# Nanobody design against a gamma-glutamylcyclotransferase family protein

The target was a gamma-glutamylcyclotransferase family protein from Arcobacteraceae, possibly a single domain of it.

Target sequence: MKYYLFVYGSMKKDFINHNRLINEKFIGNAISKNKYNMYPDSLYLFPYAIENEKIHHLKGELYILENSNIKDIDLFEGVPDFYYRKLIPVICNEVEINAYIYFRAFNNPNSFENQLQIDYWKKDFENFGVKLGEIFNIIKR

Starting nanobody, numbered sequentially: DVQLQASGGGSVQAGGSLRLSCVASQNIVFDYIMGWYRQVPGSQRERVALIKHFDISYAGSVEGRFTISRDNAKNSIYLQMNNLKPEDSAVYYCRATDSGDYWGQGTQVTVSS

The two are predicted to dock like this:
């Protein structure tokens, strides 16, 4: 079975976790049909989307999984306790396609994360996060 | 292959405290989704706490009483358990996930009335 996957964060082309999609079929840039919200993590290494905050149409990329089992991505994302997977409509090349997205399974009520709300995960965010990771000696070589 | 060694369990009276430790065989505790799960006989393992980078999640039944933490230099995560209740009695397991799914052997926690 083939799955459509909408990625908005670190699995996007040229981002730190894109290796998980390197052998999958890129369809195009996409935007979520419905509104959600997205925050960077505290180290800016990845964003996370929040389903119940209806603020932004999220910008990302659409793929078809031809070689990967979606359950391997689920394991990487810590499904169901860290993220959960849901089917949502996205617009890609002016066509509506139902695709899976990963939403954060929890808020961090005790987190001191800033409240920066974003609709697009920029390379500048990840570049900042990589520098922080190197400073804290936490990025694998 | 990742190996996880959990320890620190024991018996304590209700209202008491325990601190669990989990040592990983590799330098993974920052990048992997690390966590504590617990299981009573006849039930499924349930999530207690998760940590990745600085993101932390707790089960509602333990929030405010338990604290997960990490020491990267010691390849370890911890669970500080305060104000323990008899309902917290279980075998506690540490878990690490990324490309694989790894579990420790567990450590028994017993809370008496």
């Amino acid at each position: 079975m083939k799955y459509y996957l909408f990625v908005y964060g670190s699995m996007k082309k040229d981002f730190i976790n894109h290796n998980r999609l390197i052998n999958e079929k890129f369809i195009g840039n996409a935007i979520s049909k419905n509104k959600y919200n997205m925050y960077p993590d505290s180290l800016y290494l990845f964003p996370y989307a929040i389903e119940n905050e209806k603020i932004h149409h999220l910008k990302g990329e659409l793929y078809i999984l031809e070689n990967s089992n979606i359950k391997d991505i689920d394991l990487f994302e810590g499904v169901p306790d860290f993220y959960y997977r849901k089917l949502i409509p996205v617009i890609c090349n002016e066509v509506e396609i139902n695709a899976y997205i990963y939403f954060r399974a929890f808020n961090n009520p005790n987190s001191f994360e800033n409240q920066l709300q974003i609709d697009y995960w920029k390379k500048d965010f990840e570049n900042f996060g990589v520098k922080l990771g190197e400073i804290f000696n936490i990025i694998k070589r | 292959d990742v190996q996880l060694q959990a320890s620190g369990g024991g018996s304590v009276q209700a209202g008491g405290s325990l601190r669990l430790s989990c040592v990983a065989s590799q330098n993974i505790v920052f990048d992997y989704i690390m966590g504590w799960y617990r299981q009573v006989p006849g039930s499924q393992r349930e999530r207690v706490a998760l940590i990745k980078h600085f993101d932390i999640s707790y089960a509602g039944s333990v929030e405010g009483r338990f604290t997960i933490s990490r020491d990267n230099a010691k390849n370890s995560i911890y669970l500080q358990m305060n104000n323990l209740k008899p309902e917290d009695s279980a075998v506690y397991y540490c878990r690490a996930t990324d490309s694989g799914d790894y579990w420790g052997q567990g450590t028994q926690v017993t809370v008496s009335s």

All structures and effects described here were computed rather than measured, and real binding may differ.

## Candidate 1

Binding was evaluated for D31→Y and K52→Y, which were predicted to hurt it badly. In the starting nanobody, D31 of CDR1 lay against target K140, and K52 of CDR2 against target F46 and F82. The variant had no reliable pose. Lysine can lay its flexible chain along aromatic rings, a fit that rigid tyrosine may have spoiled.

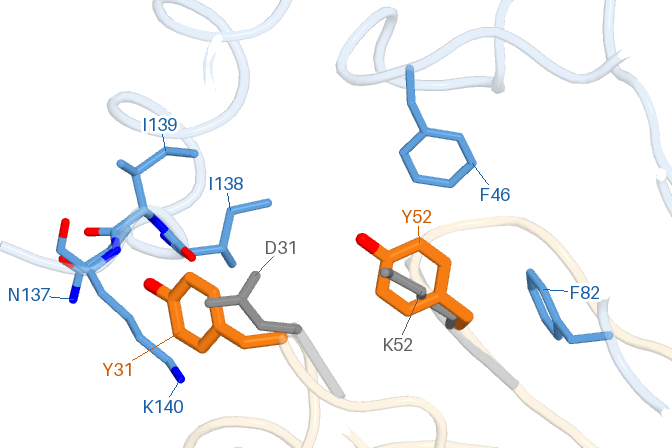
K52→Y and D31→Y overlaid on the earlier pose near target F46, F82 and K140, with old side chains gray, new ones orange and target residues blue. Only one of the repeated predictions is pictured each time, with dashes for its possible hydrogen bonds; a bond that most other predictions lack is treated as absent in the text.

## Candidate 2

The L50→I, F54→G and I56→T variant seemed, in the model, to bind more strongly than the starting design. Within CDR2, I50 kept leucine's packing on target D81 and F82, G54 largely gave up phenylalanine's contact with target S42 and L43, and position 56 still only grazed target F106. Binder F30 gained contact with target L45. Glycine may have let the loop settle better, though no mutation was isolated. This became the running best.

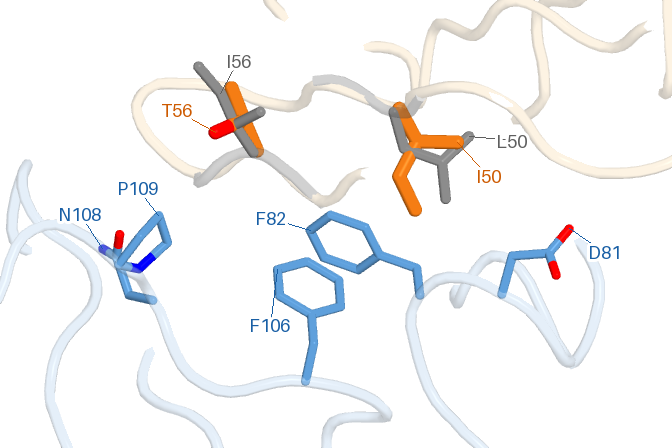
L50→I and I56→T beside target D81, F82, F106 and P109.

## Candidate 3

K52→V, H53→G and D101→M sharply weakened predicted binding. Binder K52 had rested on target F46 and F82, H53 on target L45 and F46, and D101 of CDR3 on target L75. The model could not place the variant with confidence. Valine may have been too short to replace lysine, but any of the mutations could have contributed.

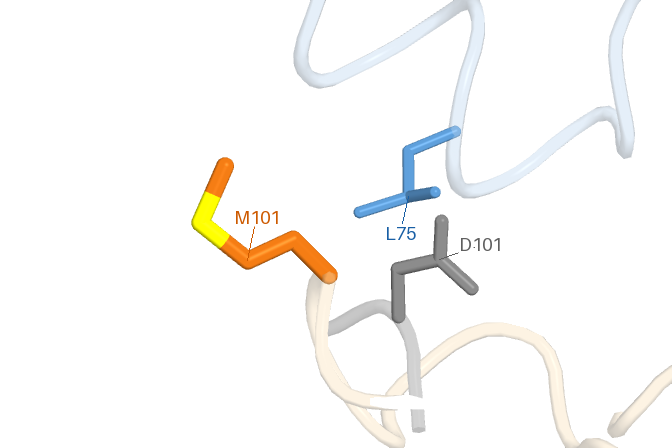
D101→M overlaid on the earlier pose near target L75.

## Candidate 4

The predicted outcome of F30→G and D55→S for engagement of the target was an improvement. Binder D55 had formed a salt bridge with target R104 and a hydrogen bond with N108, but sat close to the like-charged target D41. S55 instead hydrogen-bonded to D41 and packed on target F82, while binder G54 gained a backbone bond to D41.

Turning repulsion into hydrogen bonding plausibly helped, even though G30 in CDR1 gave up phenylalanine's packing on target L43, L45 and I138. Both mutations were carried forward.

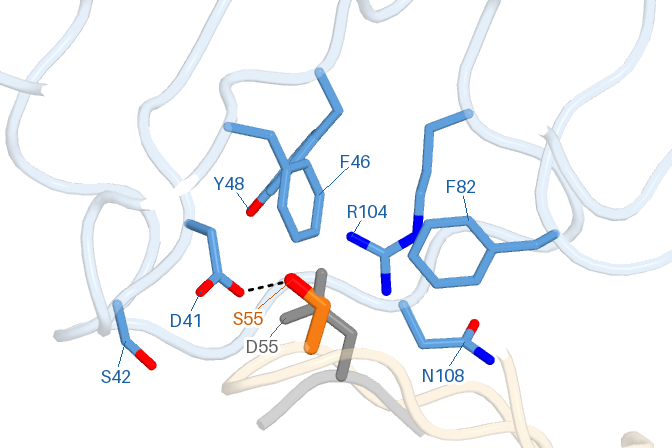
D55→S among target D41, F82, R104 and N108.

## Candidate 5

N27→D and D98→I were evaluated together and greatly hurt modelled binding, leaving no dependable pose. N27 in CDR1 had touched target K140. D98 in CDR3 had made a salt bridge with target R20 and a backbone hydrogen bond with target F76. Isoleucine cannot pair with arginine, which may explain part of the loss.

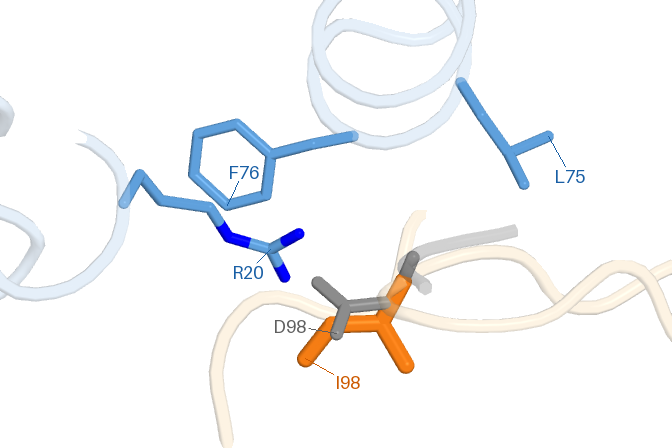
D98→I near target R20, L75 and F76.

## Candidate 6

The T97→L and G100→R variant was expected to bind less strongly than the running best. In CDR3, L97 kept threonine's contact with target L75 and also reached G78, while R100, like glycine, only brushed L75. Binder D98 lost its backbone bond to target F76, suggesting that the added bulk shifted the loop.

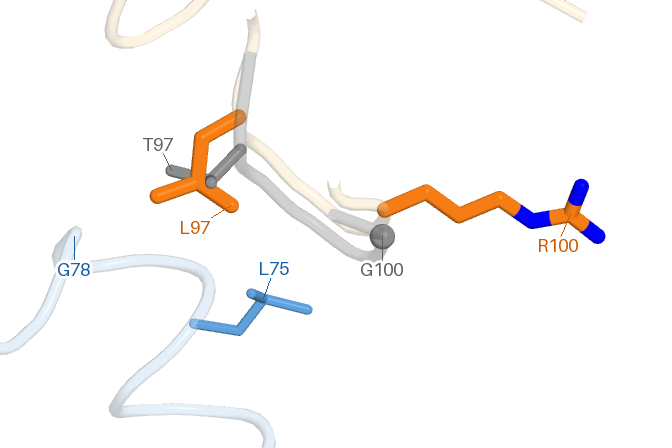
T97→L and G100→R beside target L75 and G78.

## Candidate 7

G100→Y and D101→A weakened predicted binding by a wide margin. Binder Y100 made hardly more contact with target L75 than glycine had, and A101 lost most of aspartate's packing there. Binder I33 in CDR1 also came away from target E77 and F82, so the disturbance apparently spread beyond CDR3.

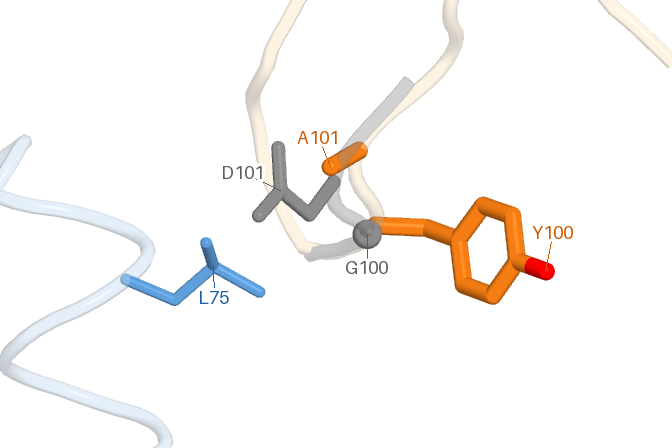
D101→A and G100→Y beside target L75.

## Candidate 8

For I50→K, K52→R and G54→Q, the computed outcome was a large loss, with no convincing pose. Binder I50 had packed on target D81 and F82, K52 on F46 and F82, and the G54 backbone had bonded to target D41 and S42. Larger side chains may have crowded this closely fitted stretch of CDR2.

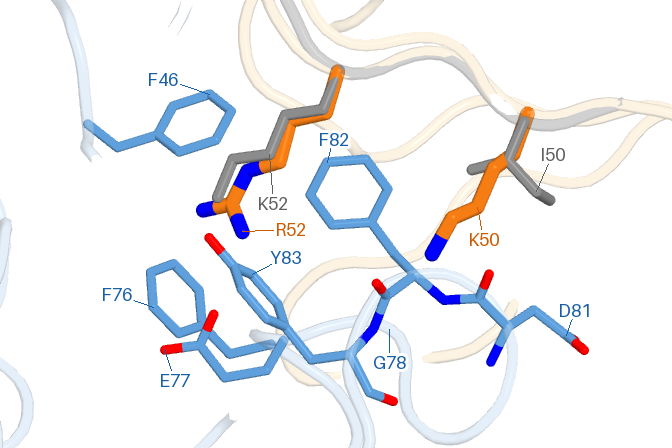
I50→K and K52→R overlaid on the earlier pose near target F46, D81 and F82.

## Candidate 9

Binding was modelled for I33→V, G54→P and S55→T, which hurt it severely and left the pose uncertain. Binder I33 had contacted target E77 and F82, and both G54 and S55 had hydrogen-bonded to target D41. Proline restricts the backbone and lacks an amide hydrogen, making it a plausible but unproven cause.

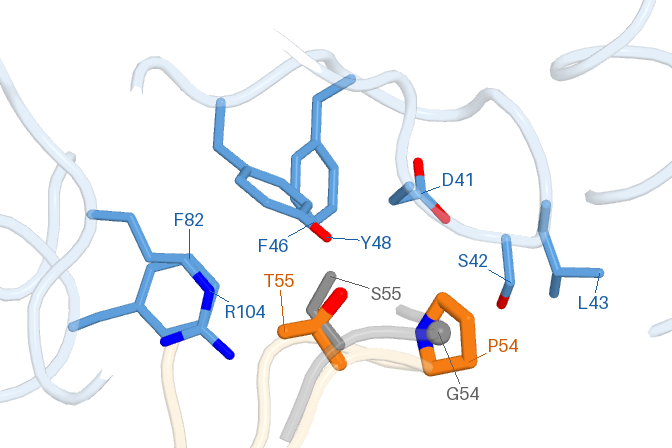
S55→T and G54→P near target D41, S42 and F82.

## Candidate 10

The D31→L and K52→F variant appeared in the prediction to bind far less strongly than the running best, and no firm pose emerged. Binder D31 had only skimmed target I138 and I139, whereas K52 lay against target F46 and F82. As in candidate 1, an aromatic ring seemed a poor substitute for lysine, although position 31 changed both times too.

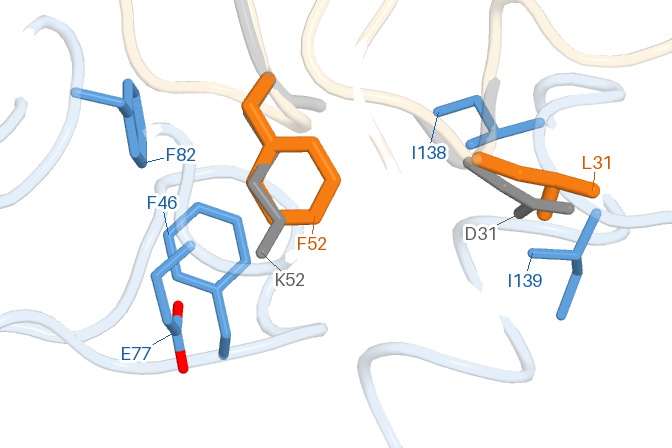
K52→F and D31→L overlaid on the earlier pose near target F46, F82, I138 and I139.

## Candidate 11

K52→R, T56→Y and D98→E greatly weakened expected binding, with no reliable placement. Besides the aromatic contacts of binder K52, they affected the backbone bond from T56 to target R104 and the bonds from D98 to target R20 and F76. Arginine and glutamate preserved the charges, so side-chain size and shape may have been the problem.

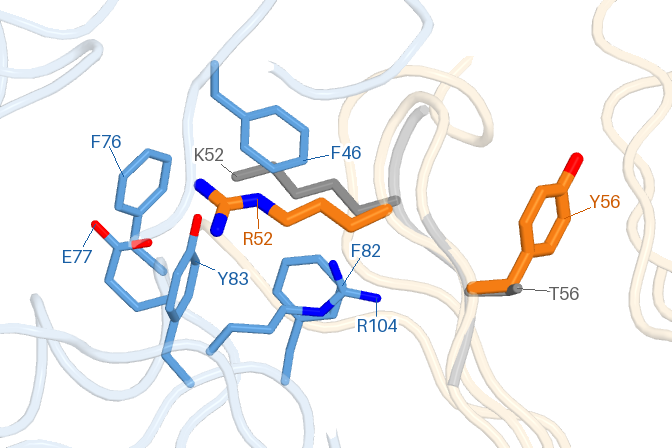
K52→R and T56→Y overlaid on the earlier pose near target F46, F82 and R104.

## Candidate 12

The modelled outcome of S55→R and T56→D was a steep loss, and the pose became unreliable. Binder S55 had bonded to target D41 and packed on F82, and the T56 backbone had bonded to target R104. The new charges looked complementary to D41 and R104, but arginine may not have fitted where serine did.

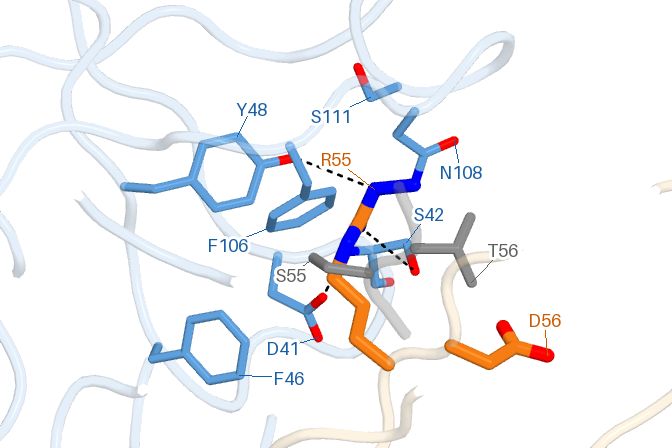
S55→R and T56→D near target D41, F46 and F106.

## Candidate 13

When evaluated, H53→G and S55→T helped predicted binding. Binder T55 kept serine's hydrogen bonds to target D41 and its packing on F82, and added packing on target R104, perhaps through its extra methyl group. G53 shed most of histidine's contact with target L43, L45, F46 and I138, while S99 in CDR3 gained a hydrogen bond to target R20.

The pair became part of the running best. Each had appeared in a losing candidate (3 and 9), which suggests that the accompanying mutations or the background caused those losses.

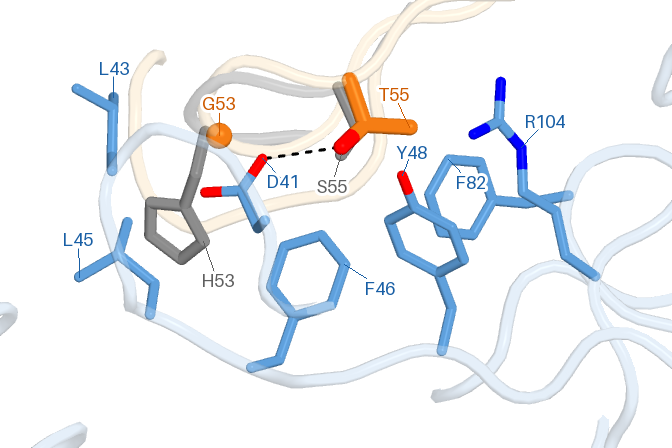
S55→T and H53→G among target D41, L45, F46, F82 and R104.

## Candidate 14

The K52→R and S99→R variant was predicted to bind much less strongly than the running best and could not be docked confidently. Binder K52 had packed on target F46 and F82, and S99 had bonded to target R20. Arginine at 99 would bring like charges together, and arginine at 52 may have fitted the rings poorly.

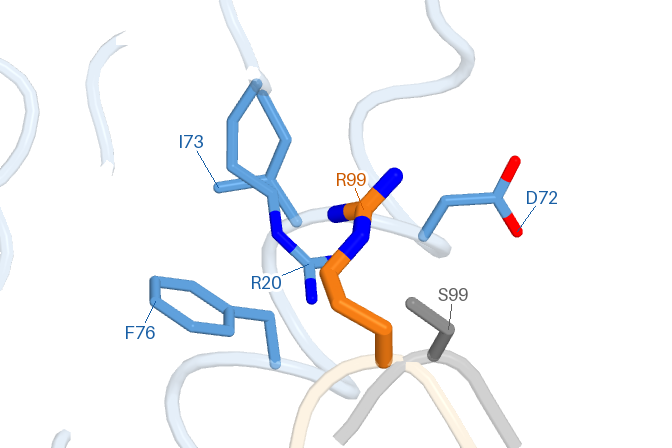
S99→R overlaid on the earlier pose near target R20 and F76.

## Candidate 15

N27→D, G54→S and G100→M heavily weakened computed binding, leaving no trustworthy pose. Binder N27 had touched target K140, the G54 backbone had bonded to target D41, and G100 had grazed target L75. Replacing glycines may have constrained the loops, but these contacts did not explain so large a loss.

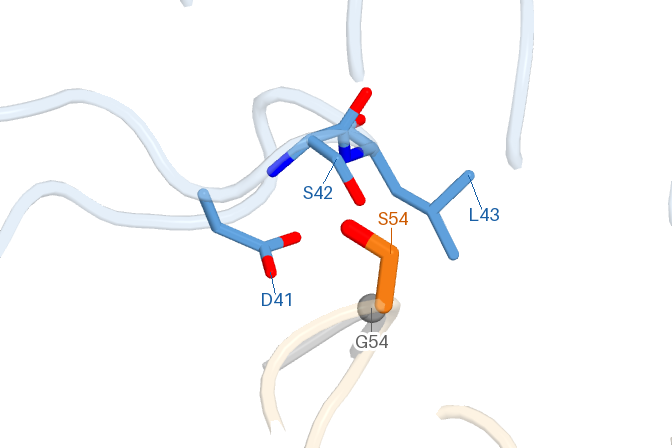
G54→S overlaid on the earlier pose near target D41, S42 and L43.

## Candidate 16

The expected outcome of I50→T and R95→H for target engagement was a loss. The smaller binder T50 kept little of isoleucine's packing on target D81 and F82. R95 in CDR3 had formed a salt bridge with D81, whereas the shorter, mostly neutral histidine made no lasting contact. Binder T97 also stopped packing on target L75. A looser hold around D81 was a likely cause.

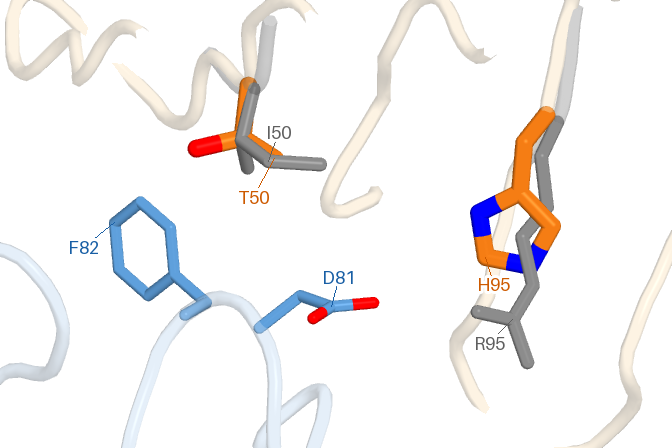
I50→T and R95→H near target D81 and F82.

## Candidate 17

Binding was computed for I33→P and G54→A, which hurt it. Binder P33 touched target G78 in place of E77 and F82, while A54 kept the backbone bond to target D41 and added packing on L43. Binder G30 and D31 gained hydrogen bonds to target I138 and N17, respectively, but D98 lost its salt bridge with target R20. The gains apparently did not offset the losses at F82 and R20.

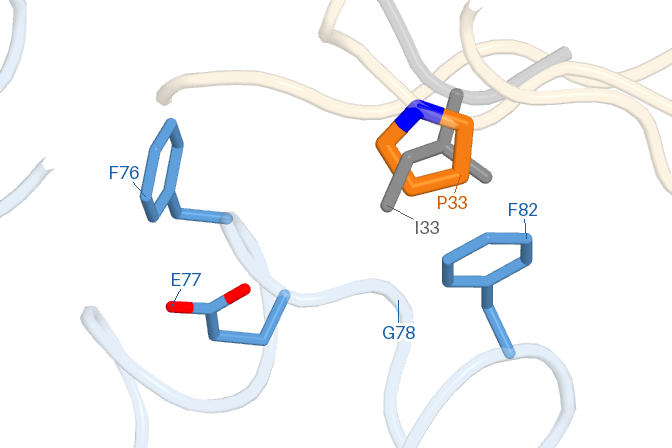
I33→P near target E77, G78 and F82.

## Candidate 18

The I50→R and S57→Y variant seemed, by prediction, to bind far less strongly than the running best, and its pose was unresolved. In CDR2, I50 had packed on target D81 and F82, while S57 lay at the fringe of target D81 and F106. As with lysine in candidate 8, a long charged side chain may have suited position 50 poorly despite the nearby acid.

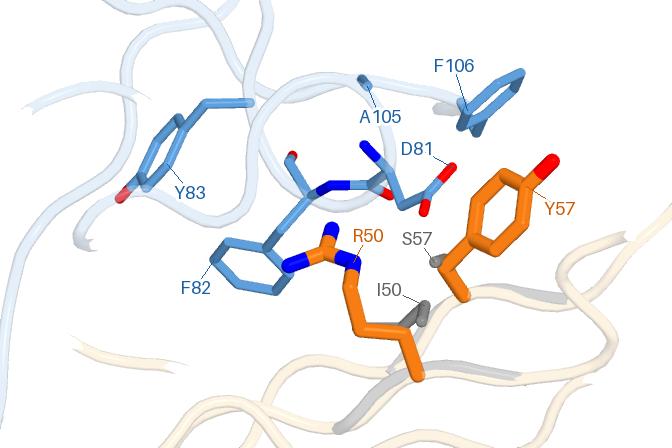
I50→R and S57→Y overlaid on the earlier pose near target D81, F82 and F106.

## Final design and target preferences

Candidate 13 was the best overall, with a confidently modelled interface and far better predicted binding than the start. It carried F30→G, L50→I, H53→G, F54→G, D55→T and I56→T.

Final sequence: DVQLQASGGGSVQAGGSLRLSCVASQNIVGDYIMGWYRQVPGSQRERVAIIKGGTTSYAGSVEGRFTISRDNAKNSIYLQMNNLKPEDSAVYYCRATDSGDYWGQGTQVTVSS

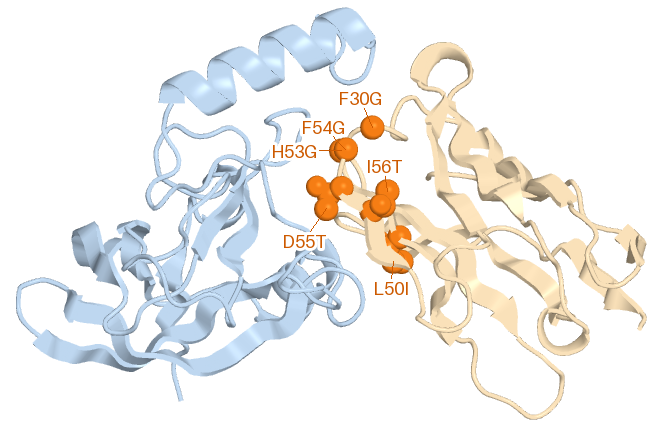
The final complex, with the target pale blue, the binder pale orange and side chains that differ from the start as orange spheres.

Because mutations always came in groups, preferences at single positions were inferred. Around target F46, D81 and F82, the predictions favored isoleucine at binder positions 33 and 50, lysine at 52, and R95 as a salt-bridge partner for D81, supported by framework Y37 and R47. Every candidate that replaced K52 lost its pose.

Near target D41 and R104, they favored a compact CDR2, with glycines at 53 and 54, a small hydroxyl side chain at 55, and backbone hydrogen bonds from 54 to 56. Designs improved while losing the rings at 30, 53 and 54, so that packing appeared dispensable.

At target R20, L75 and F76, they favored an acidic D98 and a hydrogen-bonding S99 in CDR3, with T97 and D101 against L75. The predictions argued against like charges facing target D41 or R20, long charged side chains at binder 50 or 55, proline at 33 or 54, and added bulk at 100.